The target is a DUF3606 domain-containing protein: MDRETRKHTELIHEGKYAAEVEIEFHYSDESWSPTMSANDAKKLDAVRSALRRNDIPEAAKYARLFELKPISA

The starting nanobody, numbered sequentially along its chain: QVQLQESGGGLVQAGGSLRLSCAASGSLSNVVYMGWYRQAPGKLRELVAAIDNDQSPNYADSVKGRFTISRDNAKNTVYLQMNSLKAEDTAVYYCNAIELPNEPSEVYWGQGTQVTVSS

The predicted pose of the binder on its target:
């Protein structure tokens, strides 16, 4: 039985911000797809919610944040 | 490193006004977001107001219409004008600043300034 976890970066885009959130997927021989922990699912939801509220400090606790700027002249 | 210097807290009667200031100094190349949180005894810290480089403010519902946040980008200073103060506004007010992109989660906080509203 091979059980492993792998880190993945989930990208969230809300308004003028993008967030990279580190989560773990769990793999096993008995599952056709990896699973995500409840804590990581809550983290993703918290980041989305914080960004929608423009609460950048809250989102930054859980994500690497970027301000998106248009490429324009 | 970013350093934050807060001022303007104190004791004020209900219905009164205070103006808080927070100046950021140090390596300030991309401070994008500055704002204020507050924490009353026995309560969780909550967002009060924040403002970005584009002068777009964000307010907690409990302070809308009474508080005004503003920012001087040239000085990396944020101000919070607090009018019509109520007893429930009593808290320690913390300034914060964020450079983006953050790495690792770099959120800078001030030491806090006490605001006390008496009846």
């Amino acid at each position: 039985m091979d059980r492993e976890t792998r880190k993945h970066t989930e990208l969230i885009h809300e308004g003028k911000y993008a967030a990279e959130v580190e989560i773990e997927f769990h793999y096993s021989d008995e599952s056709w797809s990896p699973t995500m922990s409840a804590n990581d699912a809550k983290k993703l939801d918290a980041v989305r919610s914080a960004l929608r509220r423009n609460d950048i400090p809250e989102a930054a606790k859980y994500a690497r944040l970027f301000e998106l700027k248009p490429i324009s002249a | 490193q970013v350093q934050l210097q807060e001022s303007g807290g104190g004791l004020v009667q209900a219905g009164g006004s205070l103006r808080l200031s927070c100046a950021a100094s140090g390596s300030l190349s991309n401070v994008v977001y500055m704002g204020w949180y507050r924490q009353a005894p026995g309560k969780l810290r909550e967002l009060v107001a924040a403002i970005d480089n584009d002068q777009s403010p964000n307010y907690a519902d409990s302070v809308k219409g009474r508080f005004t946040i503003s920012r001087d980008n040239a000085k990396n200073t944020v101000y919070l004008q607090m009018n019509s103060l109520k007893a429930e506004d009593t808290a320690v007010y913390y300034c914060n600043a964020i450079e983006l992109p953050n790495e690792p989660s770099e959120v800078y906080w001030g030491q806090g300034t006490q605001v006390t509203v008496s009846s």

All structures and binding effects here are computed predictions that experiments would have to confirm.

## N96D and I98V

We begin in the binder's CDR3 with N96D and I98V, and this mutant ranks lower than the start. One substitution adds a negative charge and the other shortens a hydrophobic side chain. Neither design docks convincingly, so contacts cannot explain the difference. The start remains our reference, the best design so far.

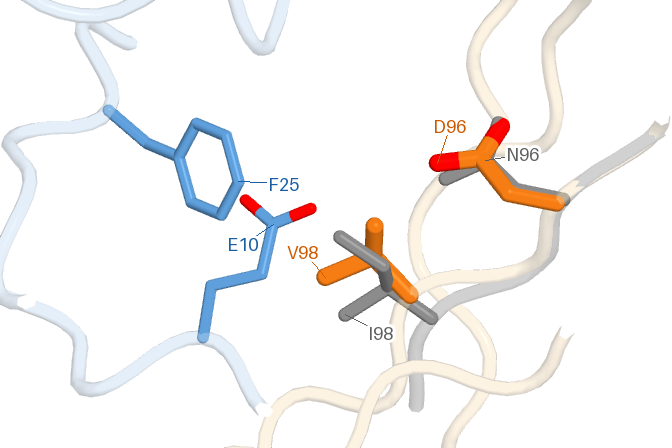
N96D and I98V near target E10 and F25, with the old binder overlaid on the new pose, old side chains gray, new ones orange and target residues blue. In every panel, a dashed line is a polar contact in that particular model; a bond that most other predictions lack is treated as absent in the text.

## N58S

In CDR2, N58S is predicted to boost binding. The binder now settles into a defined position, with S58 hydrogen bonding to N54 in a target loop. Asparagine can also form hydrogen bonds, so serine's advantage probably lies in its shorter reach. This becomes the reference.

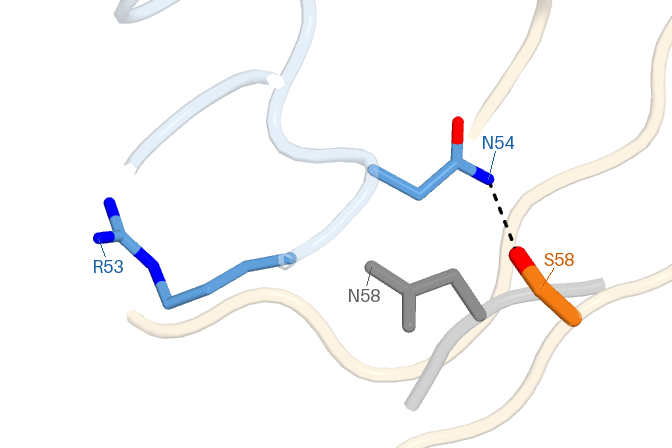
N58S beside target R53 and N54.

## S58N and P101T

Pair the reversal S58N with P101T in CDR3, and the mutant ranks far lower. In the reference, S58 bonds to target N54 and P101 rests against target F66. The mutant has no reliable placement, and this pair alone cannot tell us how much each substitution costs.

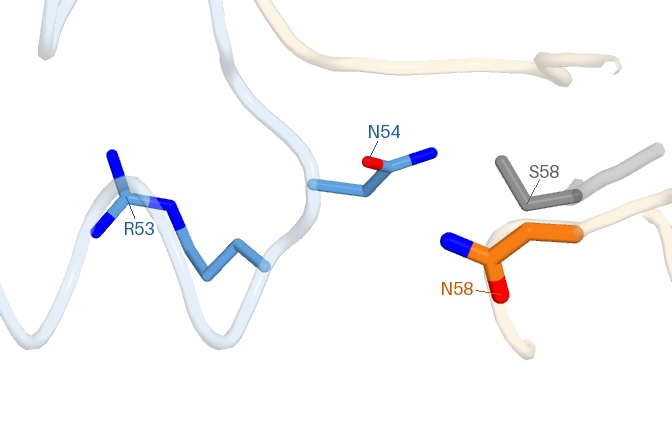
S58N next to target R53 and N54.

## P101T

On its own, P101T ranks lower. A polar threonine replaces the rigid ring that lay against target F66, and the docking becomes uncertain, perhaps because proline helps shape CDR3. The drop is smaller than for the pair, suggesting that S58N does harm of its own.

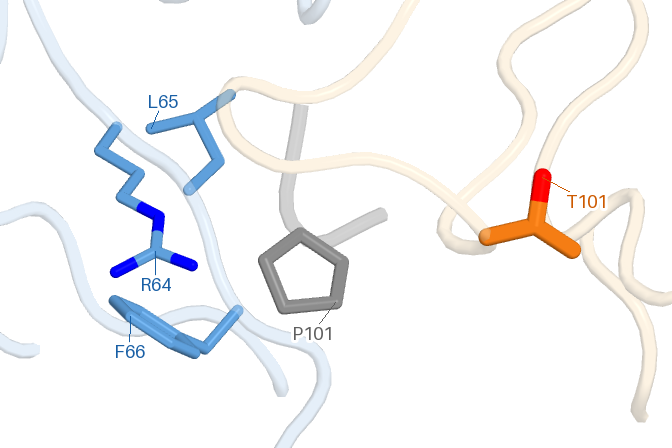
P101T overlaid on the reference pose, with target R64, L65 and F66.

## Y33N and N102G

Y33N in CDR1, together with N102G in CDR3, ranks higher. Y33 hydrogen bonded to the backbone of target N54 and lay against N54, I56 and P57. The smaller N33 still bonds to N54 and touches I56. G102 gives up the asparagine's bonds to the target backbone at A63 and L65, keeping no stable contact.

Elsewhere, binder D52 gains hydrogen bonds to target Y17 and N54, and binder N30 gains one to E67. Binder D54 loses its salt bridge with target K16 but escapes the like charge of E67, while binder P101 leaves F66. The benefit may come from this wider rearrangement, and we carry both substitutions forward.

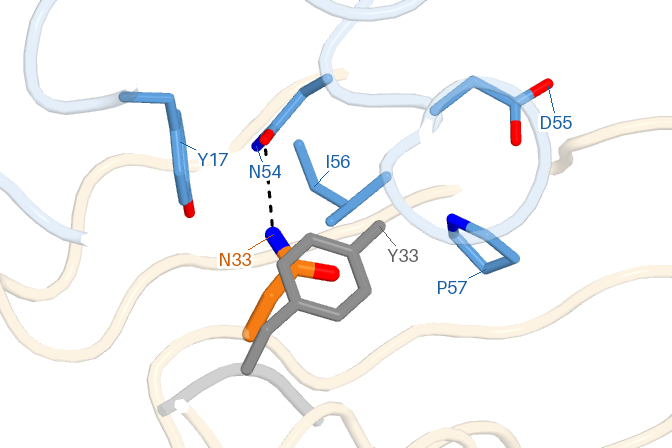
Y33N among target Y17, N54, D55, I56 and P57.

## V107I

V107I in CDR3 leaves the ranking essentially unchanged. Valine only grazes P57 and A60 on a target helix, whereas isoleucine sits against P57. The extra carbon brings no evident advantage, so the reference keeps valine.

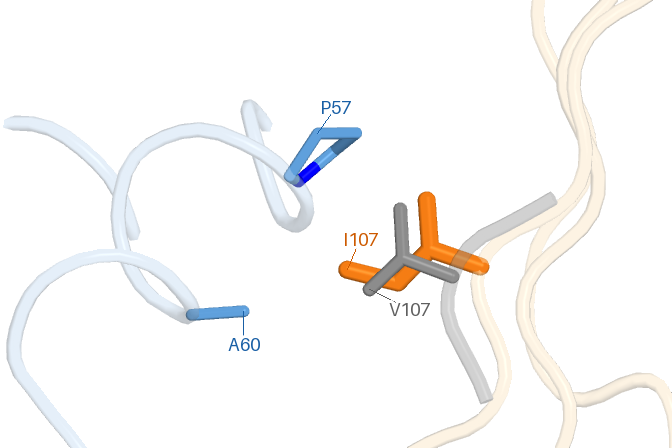
V107I beside target P57 and A60.

## V32N and S58N

Combining V32N in CDR1 with S58N is predicted to diminish binding sharply. Binder V32 leaned on target E67, and S58 both touched and bonded to N54. With a polar amide replacing valine and a longer side chain replacing serine, no dependable complex emerges. That fits the earlier preference for S58, although V32N may contribute.

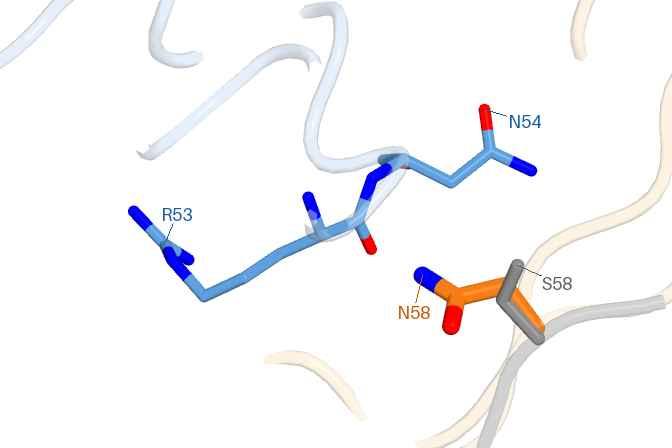
S58N superimposed on the reference pose near target R53 and N54.

## V32I and V107Y

The mutant carrying V32I and V107Y ranks far lower. Both substitutions enlarge a valine, one against target E67 and the other just reaching P57 and A60, and the binder's placement becomes unclear. Crowding is plausible, but we cannot assign it to either site.

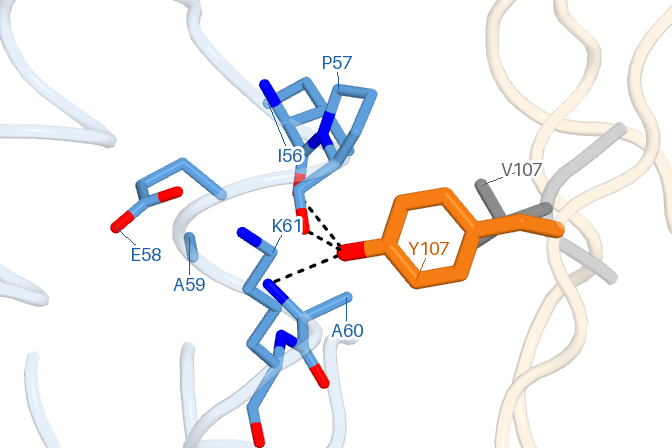
V107Y along the target stretch from I56 to K61.

## D54M and S58I

Two CDR2 substitutions, D54M and S58I, are predicted to diminish binding greatly. Binder D54 only skimmed target K16, while S58 bonded to target N54. Both replacements are hydrophobic, and isoleucine has no hydroxyl to make that bond, which may help explain why the mutant lacks a clear binding mode.

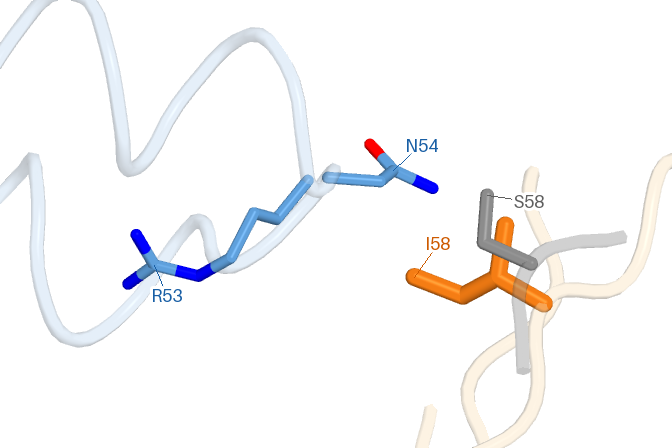
S58I with target R53 and N54.

## N96F and E103G

With N96F and E103G in CDR3, the design ranks higher. N96 hardly reached target P57, but F96 lies against it, and aromatic rings generally pair well with proline. E103 brushed target R64, and G103 lightly contacts A60, A63 and R64.

Glycine may let the loop resettle: binder G102 gains a main-chain hydrogen bond with target L65, and P101 replaces L100 against target F66. Binder V32 also reaches Y17, while N30 loses its bond to target E67 and Y37 leaves target D55. Both substitutions enter the reference, their contributions unseparated.

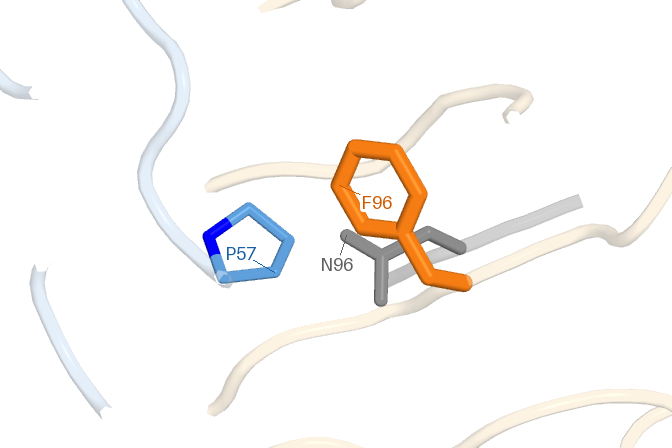
N96F beside target P57.

## D52K

A charge reversal in CDR2, D52K, ranks far lower. The aspartate hydrogen bonded to target Y17 and N54, whereas the lysine mutant finds no trustworthy fit. Lysine is longer, cannot accept hydrogen bonds and would bring positive charge near target K16, any of which could explain the loss.

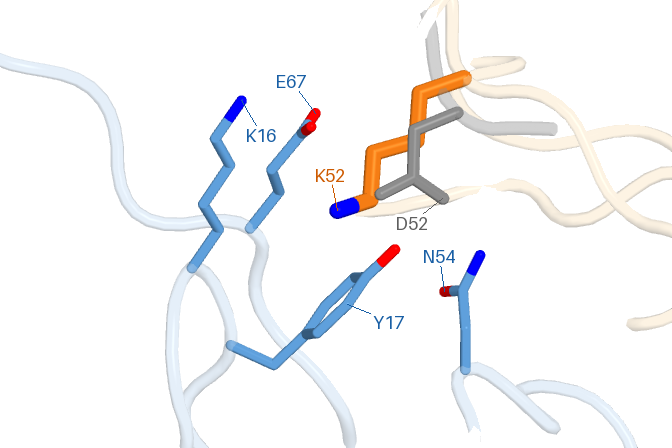
D52K among target K16, Y17, N54 and E67.

## S58E

S58E is predicted to diminish binding. Glutamate still touches target N54 but loses serine's hydrogen bond. Binder V32 also parts from target Y17, and binder N53 loses its bond to E67. Polarity alone seems insufficient here, with the longer side chain probably missing the geometry.

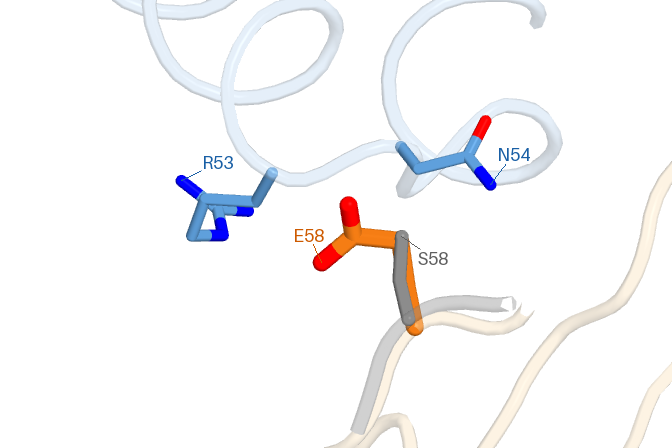
S58E near target R53 and N54.

## N33R and D54V

Next come N33R and D54V, which together rank far lower. N33 bonded to target N54 and touched I56, while binder D54 made only glancing contact with K16. The mutant cannot be placed reliably. A long, charged arginine may fit poorly where asparagine sat, though the valine could also be responsible.

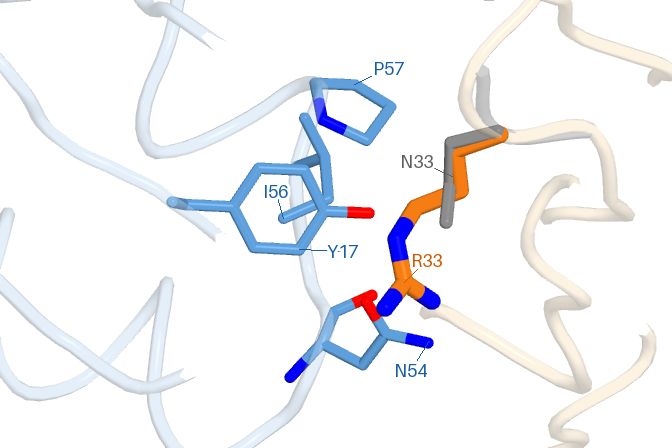
N33R overlaid on the reference pose, with target Y17, N54, I56 and P57.

## F96N and I98L

Back in CDR3, F96N with I98L is predicted to diminish binding substantially. N96 still meets target P57, and L98 keeps isoleucine's contact with I56 while adding Y17, so local contacts do not explain the drop.

Farther away, binder N30 replaces N53 in bonding to target E67, binder A50 replaces S58 in nestling against N54, and L100 leaves target Y17. Losing the aromatic ring or shifting the branch at 98 may disturb the overall fit.

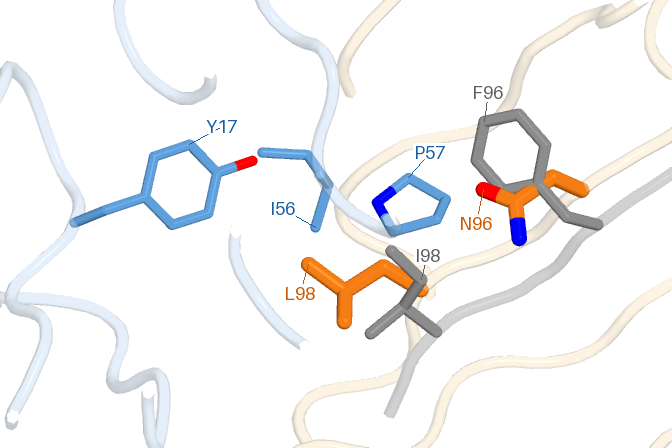
F96N and I98L with target Y17, I56 and P57.

## L100F

The CDR3 substitution L100F ranks higher. Leucine contacted Y17, L65 and E67 on the target's strands, and phenylalanine keeps these while adding F66. Its broad ring probably covers this surface better.

Binder N30 takes over from N53 in bonding to target E67, P104 takes over from P101 against target F66, and Y37 returns to target D55. Although G102 loses its main-chain bond to L65, this mutant becomes the reference.

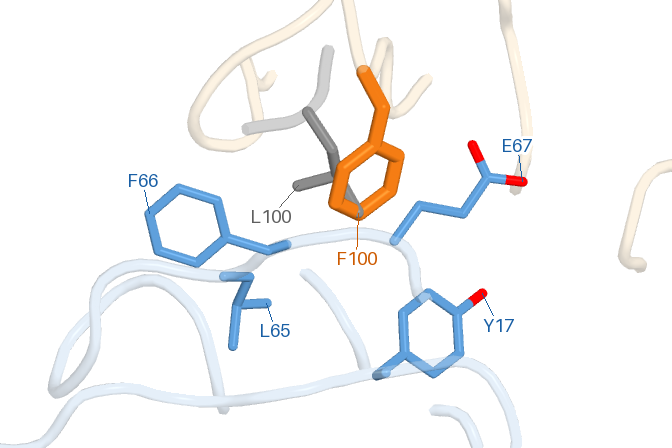
L100F against target Y17, L65, F66 and E67.

## A50K and S58M

A50K and S58M in CDR2 rank far lower. Both original residues are small and sit by target N54, alanine just in reach and serine hydrogen bonded. Two long side chains may overcrowd that spot, and the mutant has no well-defined docking.

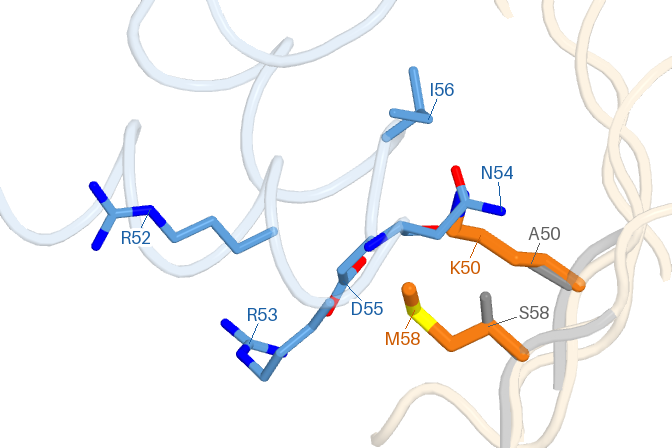
A50K and S58M overlaid on the reference pose, with target R52 through I56.

## The resulting design

The best design overall is the L100F mutant, which also carries Y33N, N58S, N96F, N102G and E103G. It ranks far higher than the start, and its interface is predicted with moderate confidence.

Its sequence: QVQLQESGGGLVQAGGSLRLSCAASGSLSNVVNMGWYRQAPGKLRELVAAIDNDQSPSYADSVKGRFTISRDNAKNTVYLQMNSLKAEDTAVYYCFAIEFPGGPSEVYWGQGTQVTVSS

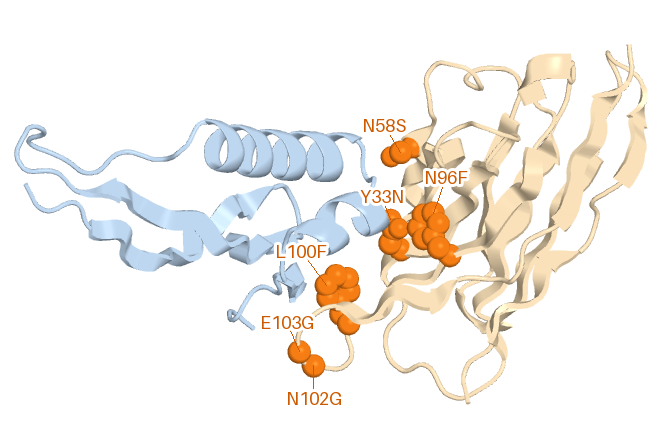
The final complex, with the target pale blue, the binder pale orange and side chains that differ from the start as orange spheres.

So what does this target want? Around target N54, the predictions favor compact hydrogen-bonding side chains: binder N33, D52 and S58. D52 also bonds to target Y17 and forms a salt bridge with K16. Single substitutions support S58 and D52, whereas N33 arrives with G102.

On the neighboring surfaces, they favor aromatic and hydrophobic side chains. Binder F100, the best isolated example, covers target Y17 and L65 to E67, flanked by binder V32 and P104 and by hydrogen bonds from N30 and the S105 backbone. Binder F96, I98 and the framework's W109 gather around target P57, while framework Y37 and L47 meet target D55. Glycines at binder positions 102 and 103 may help CDR3 fit.

The predictions argue against longer side chains at binder position 58, lysine at 52 and threonine at 101. Less certainly, because they appear only in pairs, avoid replacing V32, exchanging F96 and I98 for asparagine and leucine, making 54 hydrophobic, or introducing R33, K50 or Y107.